# Shaping a nanobody against a bacterial YdhG-like protein

A tyrosine sits on a short loop between two strands of our target, a bacterial YdhG-like domain-containing protein. Nearby lie a valine, a phenylalanine and several arginines, a mix of greasy surface and positive charge. Every structure and outcome here is computed, and none has been measured.

The target: MKRRTTGTRRKATSAKANKPKTHDDYLAAVAEDKRAALQKLRQAIKSAAPKAEECVSYQVPTFRLNGRFLVAYGAATNHCAFYPGSTVKALKDELKGYDTGNGTIRFPASKPLPTGLVRKLVRLRIEETG

The starting nanobody, numbered sequentially along its chain: QVQLVESGGGSAQPGGSLRLSCAVSGSFDLLLVMGWFRQAPGKQRELVARIGIFDGSTNYADSVKGRFTISRDNGWNTVYLQSNSLKPEDSAVYYCNVIGESSSPSGAQAYWGQGTQVTVSS

Predicted starting complex, target first:
């Protein structure tokens, strides 16, 4: 259920709601190469956090664990992004060579994040949010 | 603690320009949306412009389209509002707004600055 979806965008005045409600809805609107990379990321997150709930928050696909924000991901015009939060600092050495900043890892669709790295970031995030 | 500090307000002549800035600091896990609202005396706070973090999409109030431009730095630490062709009806207190996720169970939350006054001479 999308109880936390509070749109900051102007809606069309009638007849439509085009905002994605699920991760599947979000990914269906993303270009194929980005969709494939983000599906790989999504599966790695789920494998590391099988109890996490998927939701869409302000049009961003997110994962919540025990009601708290865990991680998120998304597509931008020129790249994909993974939002594991403050764990980016914790794994600074392993993230050398990646485009990081402000709790975000950006990557091109052609170079999906390795599953092992994603799982490690998610597990640290779980420990952080305890 | 998330803190939003606006700057760049002040007085302008009709047709003039101002550039508003909002420095965003503190700890939260994911910034989702940055934007500007304004409130004139006797009126409700209204959206001026917003920019989404993941796709860079912008949304503007009709009254400012073509005159105002929202932007941000690459690190998403600062959001800007370039306000051109100012009119007396643009006079208001302008508030920086950020929507972000934290580890809190309450979900995504809105954060507001203290506001900066923009006054355009009539």
């Amino acid at each position: 259920m999308k109880r936390r979806t509070t749109g900051t965008r102007r809606k069309a005045t009638s007849a439509k709601a085009n905002k994605p409600k699920t991760h599947d809805d979000y990914l269906a609107a993303v270009a194929e190469d980005k969709r494939a990379a983000l599906q790989k990321l999504r599966q790695a997150i789920k494998s590391a956090a099988p109890k996490a709930e998927e939701c869409v928050s302000y049009q961003v696909p997110t994962f919540r664990l025990n009601g708290r924000f865990l991680v998120a991901y998304g597509a931008a015009t020129n790249h994909c992004a993974f939002y594991p939060g403050s764990t980016v600092k914790a794994l600074k050495d392993e993230l050398k060579g990646y485009d990081t900043g402000n709790g975000t890892i950006r990557f091109p669709a052609s170079k999906p994040l390795p599953t092992g790295l994603v799982r490690k970031l998610v597990r640290l995030r779980i420990e952080e949010t305890g | 603690q998330v803190q939003l500090v606006e700057s760049g307000g002040g007085s302008a002549q009709p047709g003039g320009s101002l550039r508003l800035s909002c420095a965003v600091s503190g700890s939260f896990d994911l910034l989702l949306v940055m934007g500007w609202f304004r409130q004139a005396p006797g009126k409700q706070r209204e959206l001026v412009a917003r920019i989404g973090i993941f796709d860079g999409s912008t949304n503007y109030a009709d009254s400012v389209k073509g005159r105002f431009t929202i932007s941000r730095d690459n690190g998403w630490n600062t959001v800007y509002l370039q306000s051109n062709s100012l009119k007396p009806e643009d006079s208001a207190v302008y508030y920086c707004n950020v929507i972000g996720e934290s580890s809190s169970p309450s979900g995504a939350q809105a954060y507001w600055g203290q506001g900066t006054q923009v006054t355009v001479s009539s």

That tyrosine is the target's Tyr58, and the binder's Leu32, Ile99 and Ala108 rest against it. Each step makes substitutions in the binder's running best, which is initially the starting design.

## 1. What do two serines and an arginine do?

We put serine in place of both Asp29 (CDR1) and Asn59 (CDR2), and arginine in place of Ser106 (CDR3). Only Asp29 has a steady contact, with the target's Phe69.

The result is a predicted loss, with no reliable pose. Removing a negative charge and adding a positive one may suit this arginine-rich site poorly, but no single substitution can be blamed.

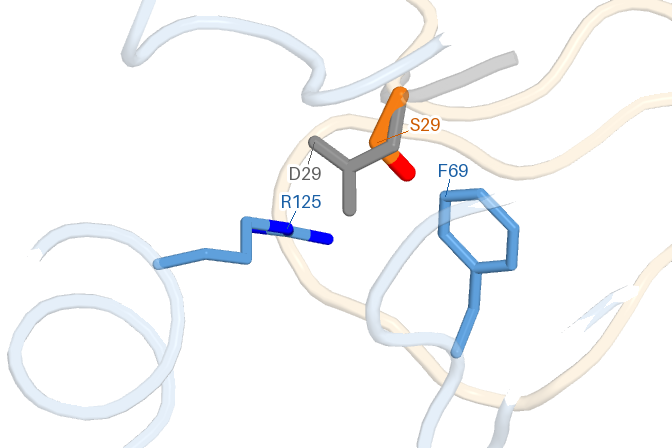
Serine in place of Asp29, overlaid on the earlier pose near the target's Phe69 and Arg125, with the old side chain gray, the new one orange and target residues blue. These views use one predicted model apiece and draw its polar contacts as dashes; the text goes by what most predictions agree on, which may be fewer bonds.

## 2. How does a ring fare at position 32?

Phenylalanine goes in place of Leu32, which lies against the target's Tyr58 and Val60. Serine in place of Arg50 and isoleucine in place of Ser106 change residues without steady contacts.

The prediction is essentially unchanged, and the starting design stays. Phe32 keeps both partners and adds the target's Ser57, while Ile106 meets its Arg68. A larger hydrophobe seems to fit at 32, though the added contacts bring no net benefit.

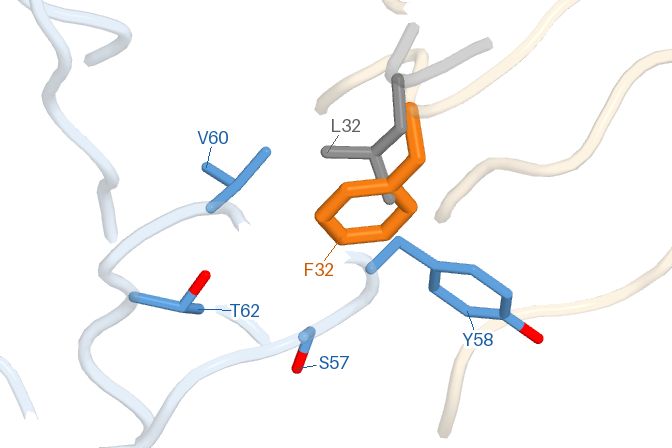
Phenylalanine in place of Leu32, beside the target's Ser57, Tyr58 and Val60.

## 3. What happens when CDR3 trades its proline?

We try arginine in place of Pro105, which grazes the target's Arg64, Gly67 and Arg68.

This is predicted to improve binding and becomes the running best. Arg105 itself only brushes the target, but binder Ser106 now hydrogen-bonds to the target's Gly67 backbone, Ser103 reaches its Thr129, and Val33 meets its Tyr58. Losing proline's rigid ring may let the loop settle differently.

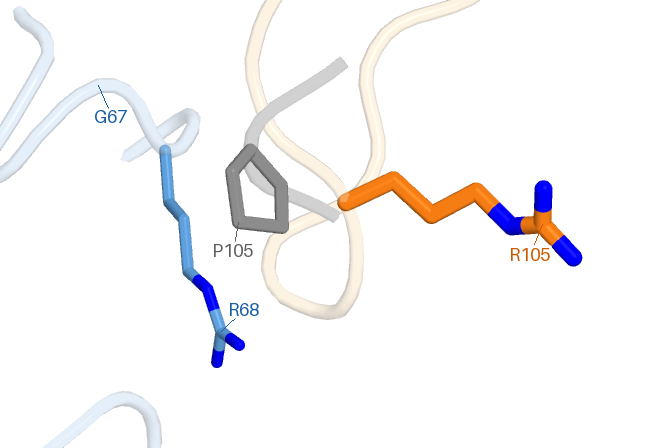
Arginine in place of Pro105, near the target's Gly67 and Arg68.

## 4. Do small changes in CDR3 matter?

Alanine goes in place of Ser102, which skims the target's Phe69, and threonine in place of Ala108, which touches its Tyr58.

The modelled interface deteriorates. Thr108 still meets Tyr58, but the pose shifts: binder Glu101 loses the target's Ser57 and Phe69, and Ser103 leaves its Thr129. Threonine's branch may crowd the tyrosine, or the serine may have supported the loop.

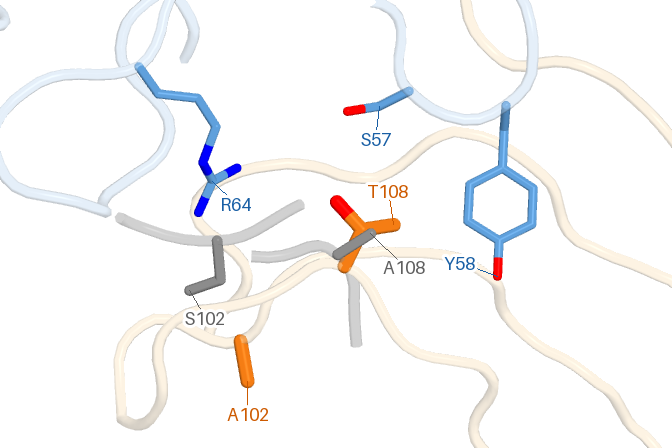
Threonine in place of Ala108 and alanine in place of Ser102, with the target's Ser57, Tyr58 and Arg64.

## 5. What does proline do at position 104?

The one substitution is proline in place of Ser104, which lightly touches the target's Arg68.

A large predicted loss follows, and no dependable pose emerges. So faint a contact hardly explains that. More likely, proline's restricted backbone and missing amide hydrogen disrupt the loop.

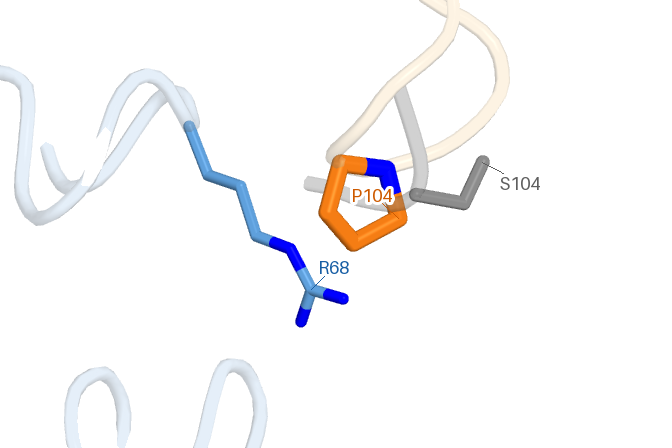
Proline in place of Ser104, near the target's Arg68.

## 6. How do threonine and serine fare along CDR3?

We put threonine in place of Ser104 and serine in place of Arg105. Both old residues brush the target's Arg68, and Arg105 also grazes its Gly67.

The pair is predicted to impair binding. Neither newcomer holds a contact, and binder Ser106 and Gly107 lose their hydrogen bonds to the target's Gly67 backbone. Simply lacking proline at 105 may not suffice, though Thr104 could equally be responsible.

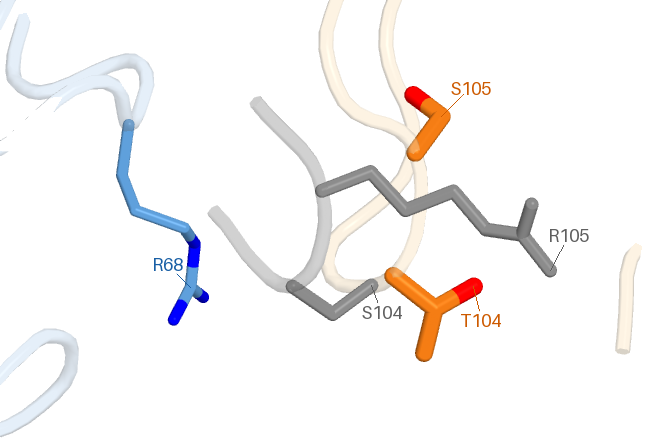
Serine in place of Arg105 and threonine in place of Ser104, near the target's Arg68.

## 7. What if one side chain grows and two shrink?

Isoleucine goes in place of Val33, which rests on the target's Tyr58. Glycine in place of Ser102 and alanine in place of Ser104 alter light contacts with its Phe69 and Arg68.

This gives a predicted loss. Ile33 only grazes Tyr58, and the hydrogen bonds to the target's Ser57 and Gly67 disappear, as does the Thr129 contact. Perhaps the serines help organize CDR3.

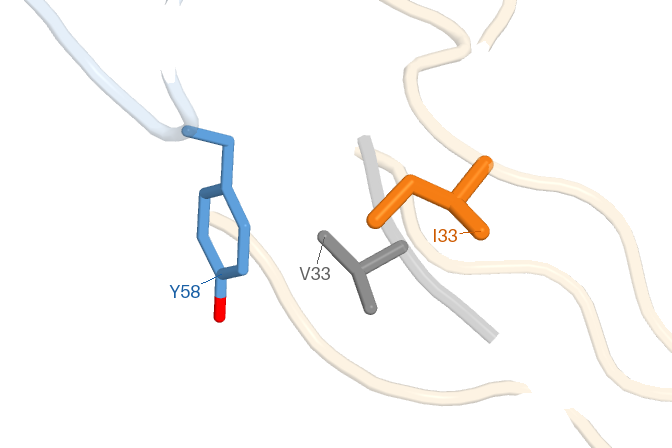
Isoleucine in place of Val33, beside the target's Tyr58.

## 8. How does an amide fare at position 32?

We try asparagine in place of Leu32, the partner of the target's Tyr58 and Val60.

The modelled interface deteriorates sharply, leaving no trustworthy pose. Asparagine is close to leucine in size but polar, and burying it probably sacrifices hydrogen bonds to water. Since phenylalanine was tolerated, hydrophobicity appears to be what counts.

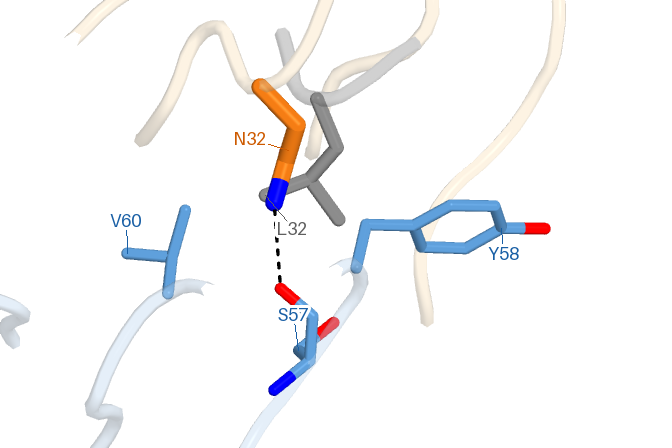
Asparagine in place of Leu32, with the target's Ser57, Tyr58 and Val60.

## 9. What comes of more bulk and a reversed charge?

Tyrosine in place of Val33 and leucine in place of Ala108 enlarge two partners of the target's Tyr58. Lysine goes in place of Glu101, which forms a salt bridge with the target's Arg64, hydrogen-bonds to its Ser57 and touches its Phe69.

The predicted loss is large, and the pose is unresolved. Lysine could repel Arg64, and the bigger side chains could crowd Tyr58, but these effects cannot be separated.

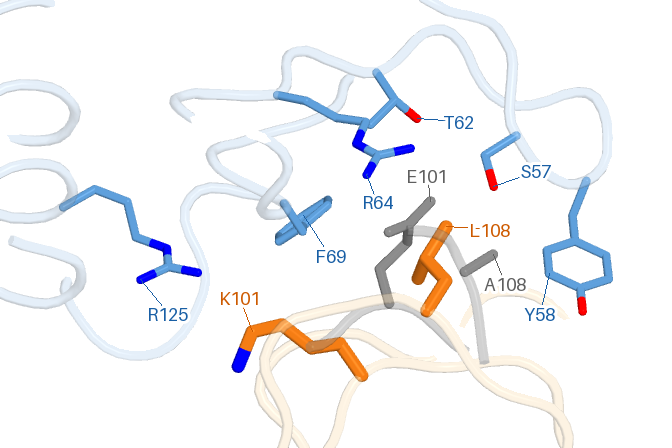
Leucine in place of Ala108 and lysine in place of Glu101, with the target's Ser57, Tyr58, Arg64 and Phe69.

## 10. What does a side chain at position 52 do?

We put arginine in place of Gly52 (CDR2) and serine in place of Ala110 (CDR3). Neither old residue steadily touches the target.

Here is a predicted gain, and both substitutions carry forward. Arg52 reaches the target's Gln59, while Ser110 makes no steady contact. CDR3 trades hydrogen bonds to the target's Arg68 and Gly67 for one to its Phe69 backbone. The new reach to Gln59 is a plausible, unisolated cause.

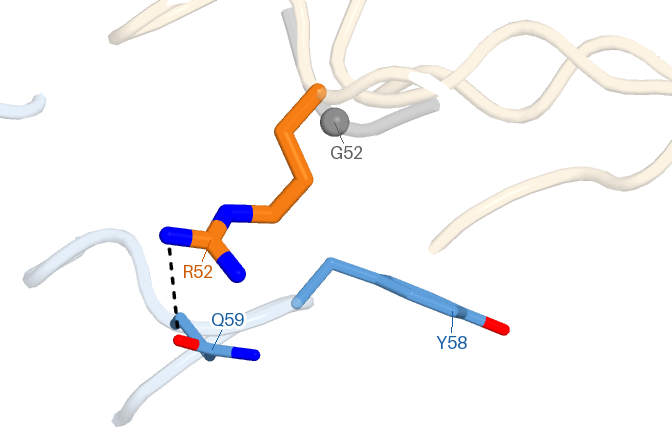
Arginine in place of Gly52, near the target's Tyr58 and Gln59.

## 11. Does the charge at position 52 matter?

Tyrosine goes in place of Arg52, which lies along the target's Gln59.

The prediction holds level, so arginine stays. Tyr52 touches both Gln59 and Tyr58 on the target, while binder Asp29 loses a salt bridge to its Arg125. Reach may matter more than charge at 52.

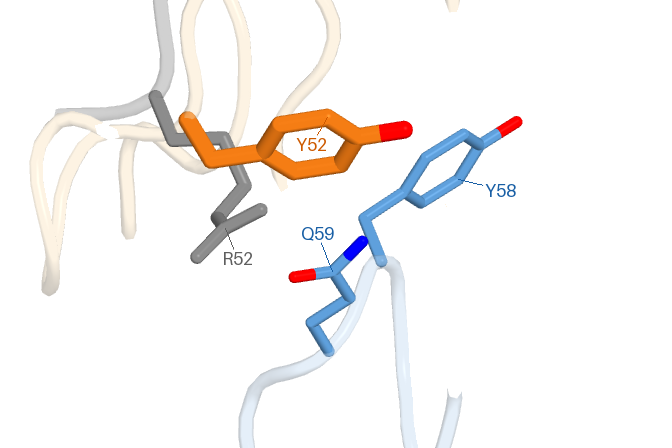
Tyrosine in place of Arg52, beside the target's Tyr58 and Gln59.

## 12. What happens when CDR2 gives up its ring?

We put glycine in place of Phe54, which now covers the target's Gly74, Ala75, Ala76 and Tyr83. Lysine in place of Asp55 and leucine in place of Gly100 change residues without steady contacts.

The modelled interface improves, and all three enter the running best. Gly54 only skims the surface, but Lys55 meets the target's Ala76 and Ile53 its Tyr83. Leu100 has no steady partner. Binder Ser103 and Ser104 make backbone hydrogen bonds to the target's Arg68, as the bond to its Phe69 goes. Removing the ring may let its neighbors approach, though the credit cannot be divided.

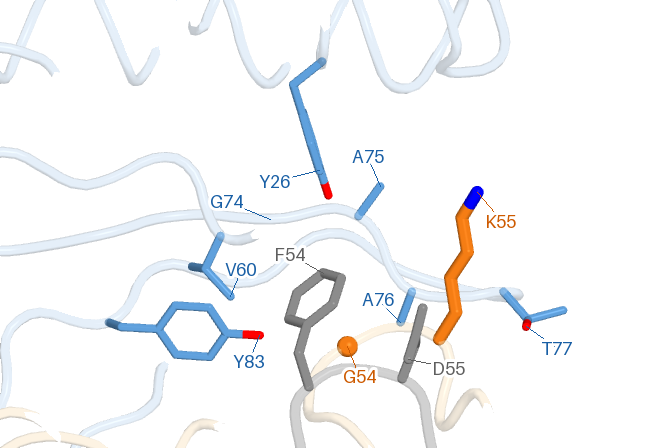
Glycine in place of Phe54 and lysine in place of Asp55, with the target's Ala75, Ala76 and Tyr83.

## 13. What follows from a substitution in each CDR?

Serine goes in place of Leu30, which sits against the target's Phe69 and Tyr83. We add glutamate in place of Lys55, by its Ala76, and histidine in place of Ser106, which again bonds to its Gly67 backbone.

These are predicted to impair binding severely, with no credible pose. Losing a leucine against two aromatic rings is a likely contributor, but three contacts change at once.

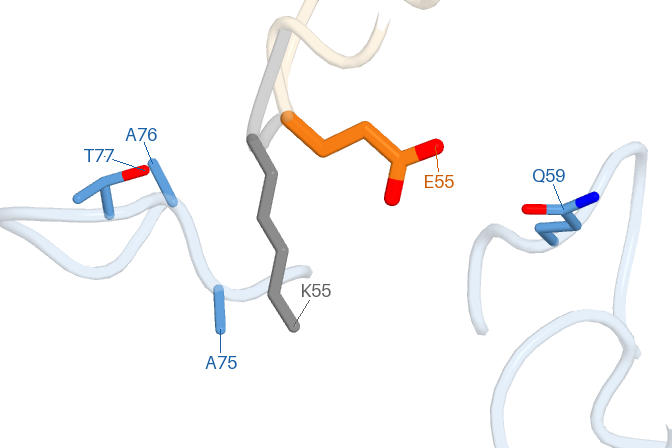
Glutamate in place of Lys55, overlaid on the earlier pose near the target's Ala75, Ala76 and Thr77.

## 14. How do two glycines and an asparagine fare?

We put glycine in place of Asp29, which touches the target's Phe69 and pairs with its Arg125, and in place of Leu31, which lacks steady contacts. Asparagine goes in place of Ser103, the partner of the target's Arg68 and Thr129.

The outcome is a predicted loss. Asn103 hydrogen-bonds to Arg125, but neither glycine holds a contact, binder Arg52 leaves the target's Gln59, and Ser104 loses its bond to Arg68. The missing salt bridge and a looser CDR1 may both contribute.

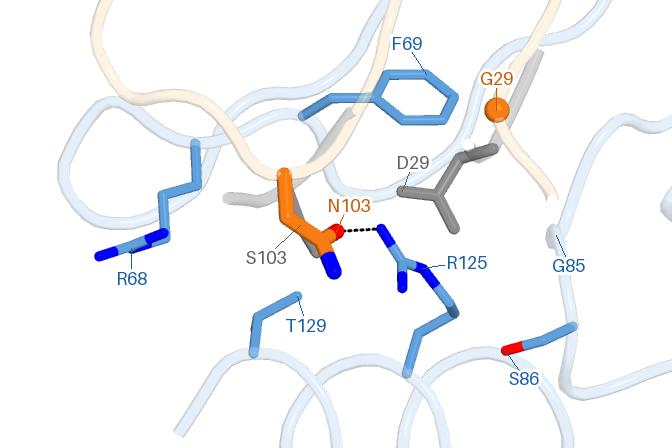
Asparagine in place of Ser103 and glycine in place of Asp29, with the target's Arg68, Phe69, Arg125 and Thr129.

## 15. What does tryptophan do at position 103?

Tryptophan goes in place of Ser103 and aspartate in place of Ser104. Both serines bond through their backbones to the target's Arg68, and Ser103 touches its Thr129. We also put isoleucine in place of Val33, against its Tyr58.

The modelled interface is about as good as before, and the running best stands. Trp103 and Ile33 keep the old contacts, while Asp104 only brushes Arg68. Position 103 may tolerate bulk because its hydrogen bond uses the backbone.

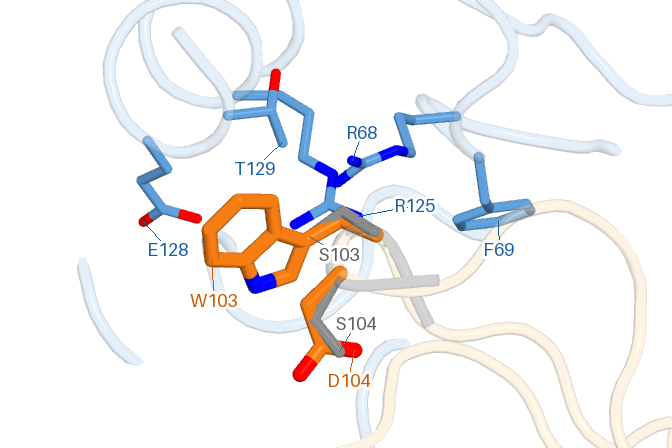
Tryptophan in place of Ser103 and aspartate in place of Ser104, near the target's Arg68 and Thr129.

## What this target wants

The overall best comes from step 12. It carries Arg52, Gly54, Lys55, Leu100, Arg105 and Ser110, and is predicted to bind far better than the start, with a confidently modelled interface.

Its sequence: QVQLVESGGGSAQPGGSLRLSCAVSGSFDLLLVMGWFRQAPGKQRELVARIRIGKGSTNYADSVKGRFTISRDNGWNTVYLQSNSLKPEDSAVYYCNVILESSSRSGAQSYWGQGTQVTVSS

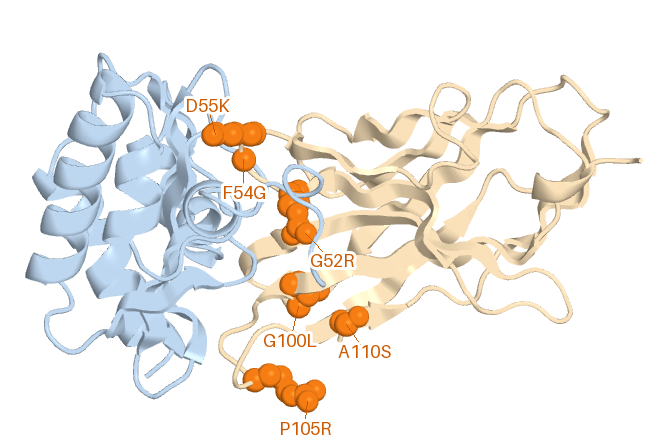
The final complex, with the target pale blue, the binder pale orange and side chains that differ from the start as orange spheres.

The predictions favor hydrophobic cover for the target's Tyr58 and Val60, most clearly leucine or phenylalanine at binder position 32. Val33, Ile99 and Ala108 complete the packing around Tyr58, and Leu30 covers the target's Phe69 and Tyr83. The best design also keeps two acids, Glu101 facing the target's Arg64 and Asp29 facing its Arg125, though neither was tested alone.

In CDR2, the models favor a long side chain at 52 that reaches the target's Gln59, and Gly54 with Lys55 as part of a combined change. In CDR3, they favor arginine over proline at 105, in a loop that can hydrogen-bond to the target's Gly67 and Arg68.

The clearest things to avoid are a polar residue like asparagine at 32 and proline at 104. Removing the acids, making position 30 polar or enlarging Ala108 also accompanies predicted losses, though only in combination with other substitutions.